User: The target is the B component of the cellobiose-specific PTS enzyme II from Bacillota.

Target sequence: MNVLLACSAGMSTSLLVAKMKEAAAELGVEAEIWAVAQDKALVEIEKADVLLVGPQMRFMKKKYEAKGKEVGVPVEIIDAVAYGRVDGMAVMKRALELADK

Starting antibody Fv, with heavy (HC) and light (LC) chains each numbered sequentially: VH: EVQLLESGGGLVQPGGSLRLSCAASGFTISKSVISWVRQAPGKGLEWVSSIAIADGFTYYADSVKGRFTISRDNSKNTLYLQMNSLRAEDTAVYYCARLYVVIDSDEPYEAVWGQGTTVTVSS VL: QAVLTQPASLSASPGASASLTCTLRSGRRRRIRRVYWYQQKPGSPPQYLLRYFDDSDKQQGSGVPSRFSGSKDASANAGILLISGLQSEDEADYYCMISRGTSLVFGGGTKLTVL

Backbone model:
Amino acid sequence: MNVLLACSAGMSTSLLVAKMKEAAAELGVEAEIWAVAQDKALVEIEKADVLLVGPQMRFMKKKYEAKGKEVGVPVEIIDAVAYGRVDGMAVMKRALELADK
Amino acid sequence: EVQLLESGGGLVQPGGSLRLSCAASGFTISKSVISWVRQAPGKGLEWVSSIAIADGFTYYADSVKGRFTISRDNSKNTLYLQMNSLRAEDTAVYYCARLYVVIDSDEPYEAVWGQGTTVTVSS
Amino acid sequence: QAVLTQPASLSASPGASASLTCTLRSGRRRRIRRVYWYQQKPGSPPQYLLRYFDDSDKQQGSGVPSRFSGSKDASANAGILLISGLQSEDEADYYCMISRGTSLVFGGGTKLTVL
């Protein structure tokens, strides 16, 4: 399963990805998880099973959803509480739910 | 040598129960995702259940959900499948197996299949 | 619901090649990702052959001859197991598998006959 994060540039994104990788291992999920800046997400989404969008990038939601619909990839804004707490388990579980649909 | 050995198969009536065991040697089962896979006579492979590495996260195929329970005993390096409310369609050879690589694995990938144990559900 | 479809049987001559397909169908056109292949001979458990995601992310099983290889047909949404230089011992059932979140999905299997 390929999980793409579109976040504003920042160190907290790297930590969230690391926590999600730990959660995937605990859950027994075969996953690749990576993050890109705003402009690269529209290209990288073609490689993803799910696109998760940082709360600070909500203004891009419509554009990302349109591209996701075109390529068959679900798109969702990361829950702001889970993002702020760097809750990799909560974010990874939500990614699994979205990919299953 | 890395091995999985299943036991506990047998003949059981519909509605009955059976507990399968899978003894592991040569590796630590608590550090791997282990699955039960079954094969009905003359049929293909069907995933039944998996148990994850941490905190006993357990997963089931829809066909067995609510009837089967996967568990492990780390002190005995042994996996279990408790099968309740058995049906004729549960008749199969049951394998325990380690089948795929997780994202953060320090151990080399090595697919390991047991020899299987036969469950027959018949009146 | 994700379904992996394999042809039920395939025959080929010794020394020829066999191309075994594993086609993924799902509701929202999910693309086939990493595909695992297993060989099963009569009376024996399945054995791991290889996995394939792309040419930069693939793995041959330990002791599996190099004449076994994996690929994909993106237009058909299918994994492919290629067996070149067929030998009599290659006669077996072949299963593809994918992981889907926390679940595993097996194909129905292909019986390969080497005539």
């Amino acid at each position: 399963m390929n999980v793409l994060l579109a976040c504003s540039a920042g160190m907290s994104t790297s930590l969230l990805v690391a926590k999600m990788k730990e959660a995937a291992a605990e859950l027994g999920v075969e996953a690749e998880i990576w993050a890109v800046a705003q402009d690269k997400a529209l290209v990288e989404i073609e490689k993803a099973d799910v696109l998760l969008v940082g709360p600070q990038m909500r203004f891009m939601k419509k554009k990302y959803e349109a591209k996701g619909k075109e390529v068959g990839v679900p798109v969702e804004i990361i829950d702001a509480v889970a993002y702020g707490r760097v809750d990799g388990m909560a974010v990874m579980k939500r990614a699994l739910e979205l990919a299953d649909k | 040598e890395v091995q999985l050995l299943e036991s506990g198969g047998g003949l059981v009536q519909p509605g009955g129960s059976l507990r399968l065991s899978c003894a592991a040697s040569g590796f630590t089962i608590s550090k791997s995702v282990i699955s039960w896979v079954r094969q009905a006579p003359g049929k293909g492979l069907e995933w039944v259940s998996s148990i994850a590495i941490a905190d006993g996260f357990t997963y089931y195929a829809d066909s067995v959900k609510g009837r089967f329970t996967i568990s492990r005993d780390n002190s005995k390096n042994t996996l279990y499948l408790q099968m309740n409310s058995l049906r004729a369609e549960d008749t199969a050879v049951y394998y325990c197996a380690r089948l795929y690589v997780v994202i953060d694995s320090d151990e080399p990938y090595e697919a390991v299949w047991g020899q299987g144990t036969t469950v027959t559900v018949s009146s | 619901q994700a379904v992996l479809t394999q042809p039920a049987s395939l025959s080929a001559s010794p020394g020829a090649s066999a191309s075994l397909t594993c086609t993924l169908r799902s509701g929202r056109r999910r693309r086939i990702r990493r595909v695992y292949w297993y060989q099963q001979k009569p009376g024996s458990p399945p054995q791991y052959l290889l996995r394939y995601f792309d040419d930069s992310d693939k793995q041959q099983g330990s002791g599996v001859p190099s004449r076994f290889s994996g690929s994909k047909d993106a237009s058909a949404n299918a994994g492919i197991l290629l067996i070149s230089g067929l030998q009599s011992e290659d006669e077996a059932d072949y299963y593809c598998m994918i992981s889907r979140g926390t679940s595993l999905v097996f194909g129905g299997g292909t019986k390969l006959t080497v005539l």

Reply: All structures and outcomes here are computed rather than measured.

User: Tell me whether LC R34K with LC S99T affects binding.

Reply: It seems to: predicted binding improves. Lysine keeps arginine's salt bridge and packing with target E30. Threonine keeps serine's hydrogen bond to E30 and adds packing, plausibly through its extra methyl group. LC R28 also gains contact with target P74. Neither replacement can be credited alone, and both enter the working design.

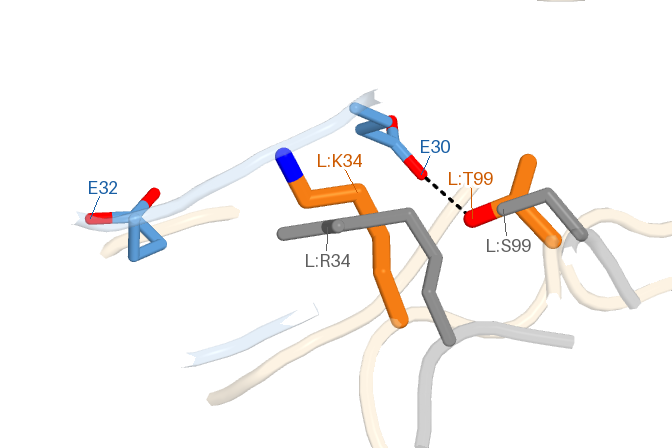
LC R34K and S99T near target E30 and E32, with old side chains gray, new ones orange and target residues blue. Each close-up shows one of several predicted models, with close polar atoms joined by dashes; the text goes by what most predictions agree on, which may be fewer bonds.

User: Is the variant with HC Y59T and LC T99Y a stronger binder?

Reply: No, it is predicted to be far weaker. HC Y59 normally hydrogen-bonds to the target's L27 backbone, and LC T99 to target E30. The variant cannot be placed reliably, so disruption of those bonds is only an inference.

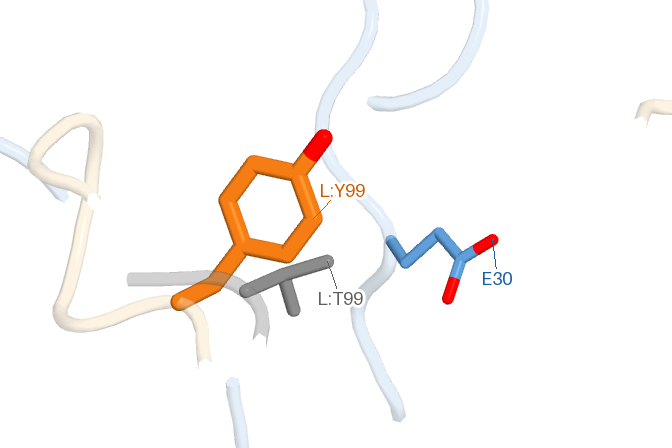
LC T99Y near target E30.

User: True or false: LC K34R with LC T99K strengthens binding.

Reply: False; predicted binding gets far weaker. Both old residues engage target E30, and the variant has no dependable docking arrangement. Since arginine at LC 34 is tolerated in the starting design, the long lysine at LC 99 is the likelier problem.

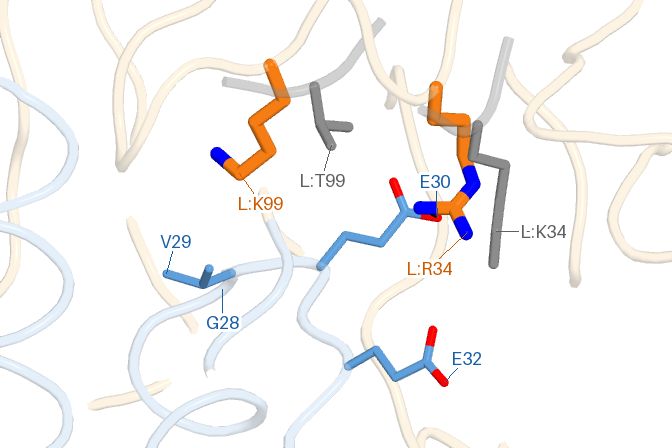
LC K34R and T99K near target G28, V29, E30 and E32.

User: Does LC R28Q with LC T99F represent an improvement?

Reply: No, a predicted regression. Glutamine keeps a hydrogen bond to the target's K101 backbone but loses arginine's packing against G72, P74 and K101. Phenylalanine touches target E30 but has no hydroxyl to bond with it. HC V102 and LC R33 also lose contacts.

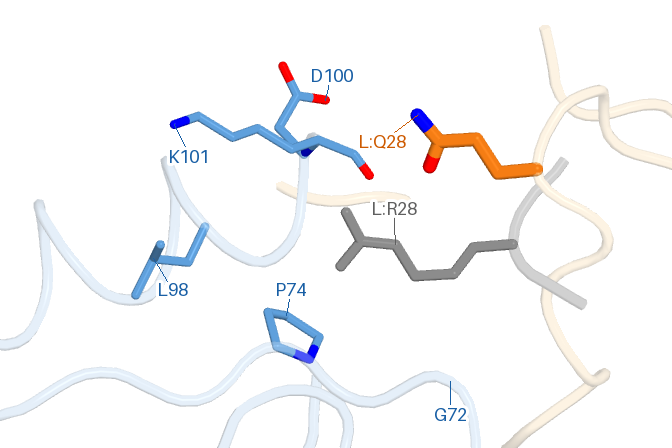
LC R28Q near target G72, P74 and K101.

User: Does the antibody bind better with HC Y100K and LC R28V?

Reply: No, far worse in the prediction. Lysine preserves the hydrogen bond to the target's G28 backbone but not tyrosine's packing against E30. Valine, much shorter than arginine, makes no lasting contact, and LC K34 also stops packing against target E30.

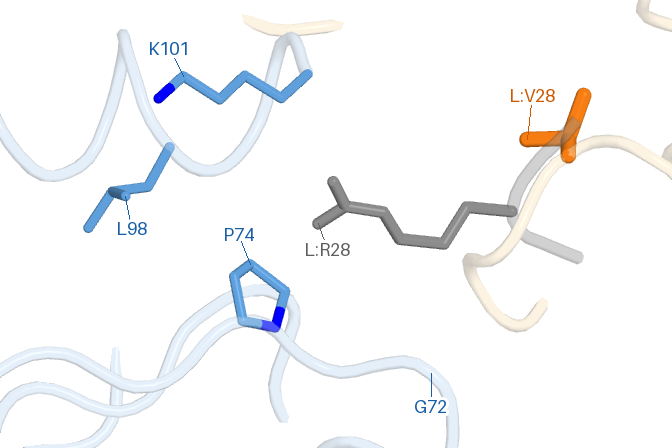
LC R28V near target G72, P74, L98 and K101.

User: Tell me whether HC V33S with LC R100K affects binding.

Reply: It seems to: modelled binding weakens. Valine rests against target G28, which the smaller serine only grazes. LC R100 forms a salt bridge with target D100 that lysine fails to keep, despite carrying the same charge. Either loss could matter.

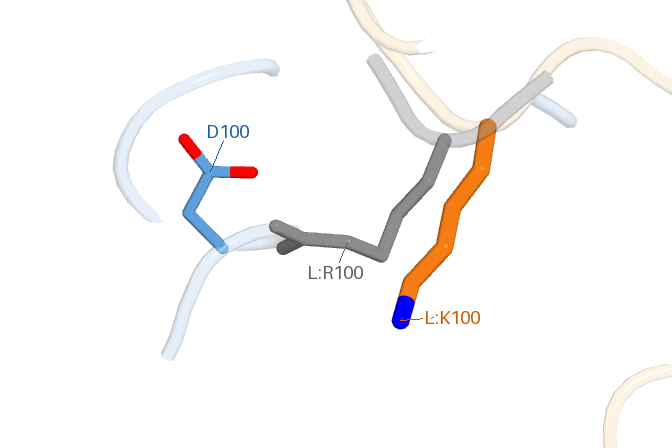
LC R100K near target D100.

User: Is the variant with HC I103S and LC R33K a stronger binder?

Reply: No, it is expected to bind about as well. HC I103 has no stable contact in the working design, and serine merely brushes target A25. Lysine reproduces arginine's contact with target N2 and its hydrogen bond to the K47 backbone. Neither replacement is kept.

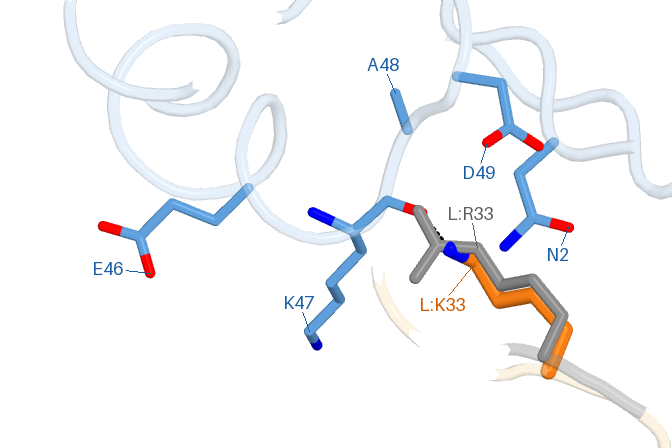
LC R33K near target N2, K47 and D49.

User: True or false: LC R28K with LC T99I strengthens binding.

Reply: False; computed binding gets weaker. Lysine gives up arginine's hold on target P74 and K101 and only skims G72. Isoleucine is branched like threonine and still touches target E30, but cannot hydrogen-bond to it. HC V102 and LC Y36 lose some packing too.

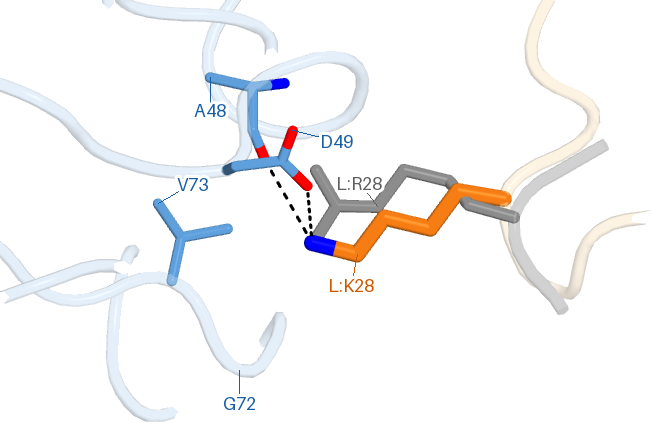
LC R28K near target A48, D49, G72 and V73, with the old binder laid onto the new pose.

User: Does HC I53L with HC V101N represent an improvement?

Reply: Yes, a predicted improvement, and both join the working design. Isoleucine only grazes target A25 and E26, whereas leucine settles against the helix at A25. HC 101 remains at the fringe of target E30, while LC R28 and LC K34 lose some packing. Leucine's different branching may explain the gain, though this round doesn't isolate it.

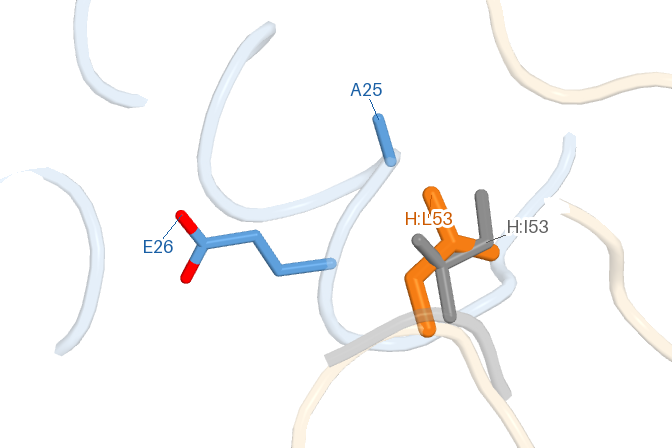
HC I53L near target A25 and E26.

User: Does the antibody bind better with HC A54N and HC D104L?

Reply: No, predicted binding is about the same. Asparagine turns alanine's faint contact with target E26 into packing and a hydrogen bond. Possibly offsetting this, the negative HC D55 comes close to E26, and HC F57 loses target M89. HC 104 makes no lasting contact either way. The working design stands.

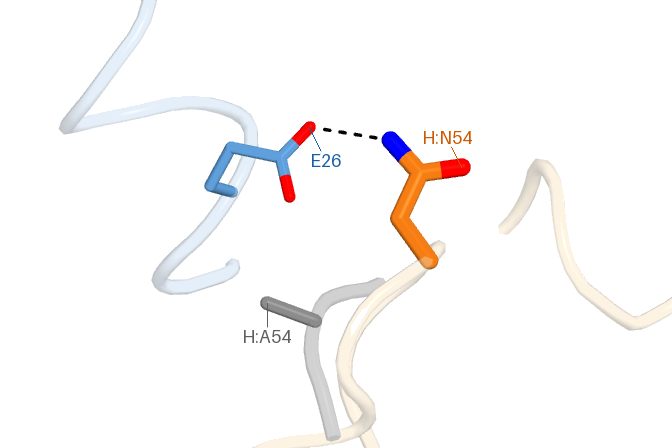
HC A54N near target E26.

User: Tell me whether HC F57Y with LC K34R affects binding.

Reply: It doesn't appear to in the prediction. The ring still lies against target L27 and M89, trading E26 for K93, and either basic residue at LC 34 pairs with target E30. Neither replacement is carried forward.

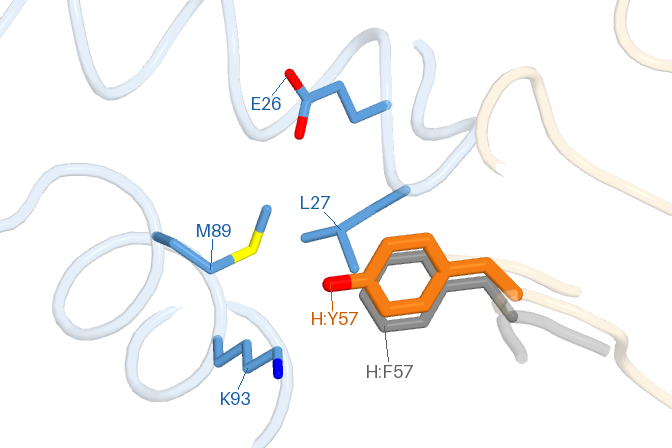
HC F57Y near target E26, L27, M89 and K93.

User: Is the variant with HC A52Y and LC R28W a stronger binder?

Reply: No, it is modelled as far weaker. Alanine fits against target L27, while arginine contacts target P74 and K101 and now hydrogen-bonds to the L98 backbone. The large rings may not fit, but without a trustworthy pose the contacts cannot settle the cause.

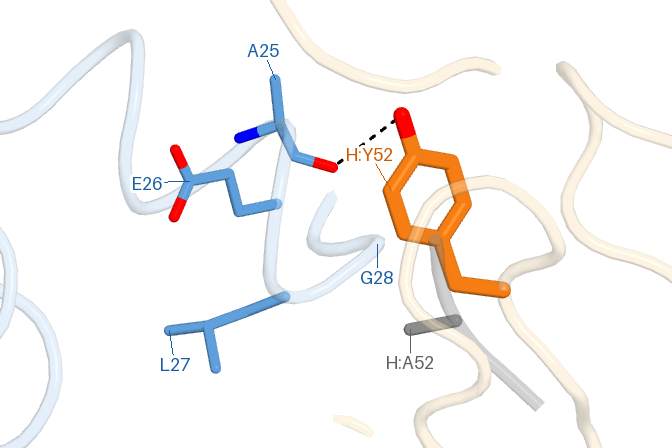
HC A52Y near target A25, E26, L27 and G28.

User: True or false: HC Y59L with HC V102Y strengthens binding.

Reply: False; predicted binding gets far weaker. Leucine loses both the packing and the backbone hydrogen bond at target L27. Valine nestles against target A25, G28 and V29, whereas the bulkier tyrosine only brushes A25. The antibody shifts, and HC F57 loses target M89.

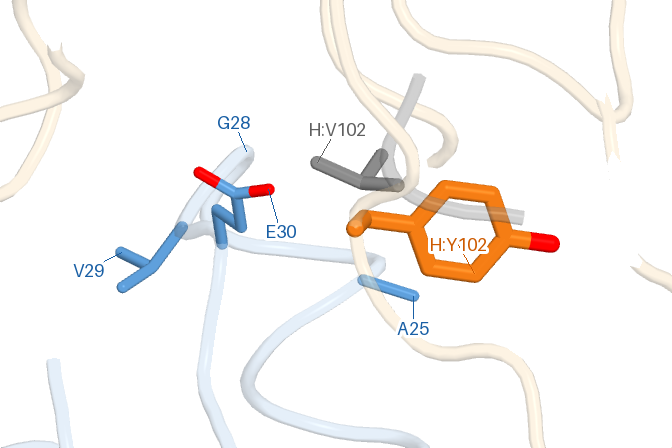
HC V102Y near target A25, G28, V29 and E30.

User: Does HC A52L with HC N101G represent an improvement?

Reply: No, a large predicted regression. Leucine reaches target V29 as well as L27, while glycine, like asparagine, makes little contact. The antibody repositions, and although HC L53 gains contacts, HC Y59 and HC Y100 lose their hydrogen bonds to the target backbone. Extra bulk or glycine's flexibility could be responsible.

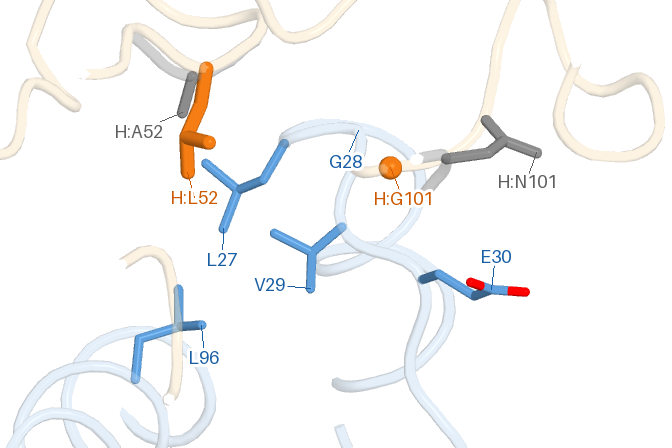
HC A52L and N101G near target L27, G28, V29 and E30, with the old binder laid onto the new pose.

User: Does the antibody bind better with HC L53N and LC G101A?

Reply: No, it is expected to bind worse. Polar asparagine only skims target A25 and E26, losing leucine's packing. Alanine, like glycine, sits loosely by target V29 and L96. This supports a role for the leucine, though alanine could also constrain its own loop.

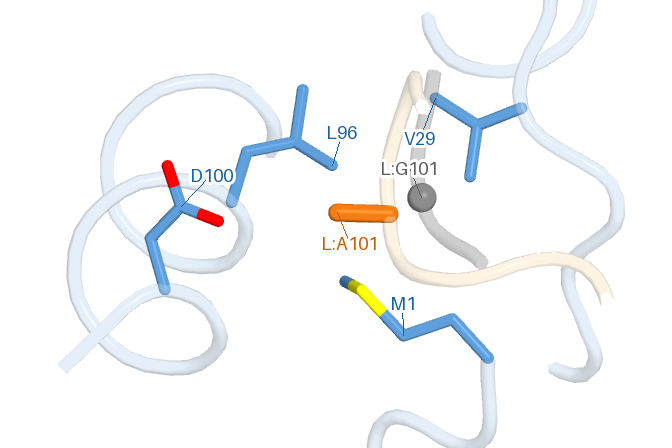
LC G101A near target M1, V29, L96 and D100.

User: Tell me whether LC R28I with LC T99K affects binding.

Reply: It seems to: predicted binding weakens greatly. Isoleucine loses arginine's contacts with target P74, L98 and K101. Lysine forms a salt bridge with target E30, but threonine's hydrogen bond and packing disappear, as does LC Y36's packing there. LC D57 also approaches the like-charged target E32.

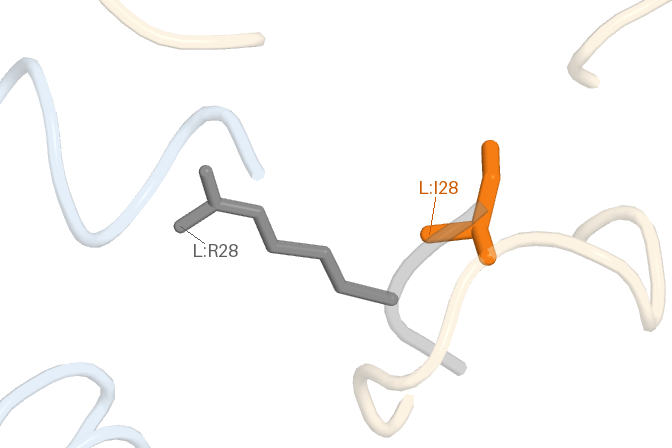
LC R28I, with the old binder laid onto the new pose.

User: Which design is best overall?

Reply: The one carrying HC I53L, HC V101N, LC R34K and LC S99T, which is predicted to bind far better than the start.

Its sequence: VH: EVQLLESGGGLVQPGGSLRLSCAASGFTISKSVISWVRQAPGKGLEWVSSIALADGFTYYADSVKGRFTISRDNSKNTLYLQMNSLRAEDTAVYYCARLYNVIDSDEPYEAVWGQGTTVTVSS VL: QAVLTQPASLSASPGASASLTCTLRSGRRRRIRKVYWYQQKPGSPPQYLLRYFDDSDKQQGSGVPSRFSGSKDASANAGILLISGLQSEDEADYYCMITRGTSLVFGGGTKLTVL

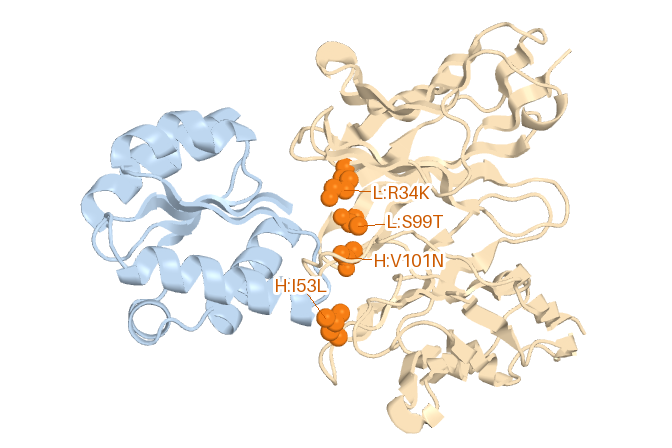
The whole final complex, with the target pale blue, the binder pale orange and side chains that differ from the start as orange spheres.

User: What does this target want from a binder?

Reply: The predictions favor a close fit around target A25 to E30, where a helix runs into a loop. Around E30, they favor lysine or arginine at LC 34, hydrogen-bonding hydroxyls from LC Y36 and the compact LC T99, and the ring of HC Y100. HC Y59 and HC Y100 bond to the target backbone at L27 and G28. Modest nonpolar residues, HC V33, A52, L53 and V102, line this stretch, alongside phenylalanine or tyrosine at HC 57. Farther out, they favor arginine at LC 28 by target P74 and K101, and a basic LC 33 near target K47 and D49.

They disfavor bulk at HC 52 and HC 102, larger residues at LC 99, and giving up LC R28 or either backbone-binding tyrosine. Because the replacements come in pairs, these preferences for individual positions remain inferences.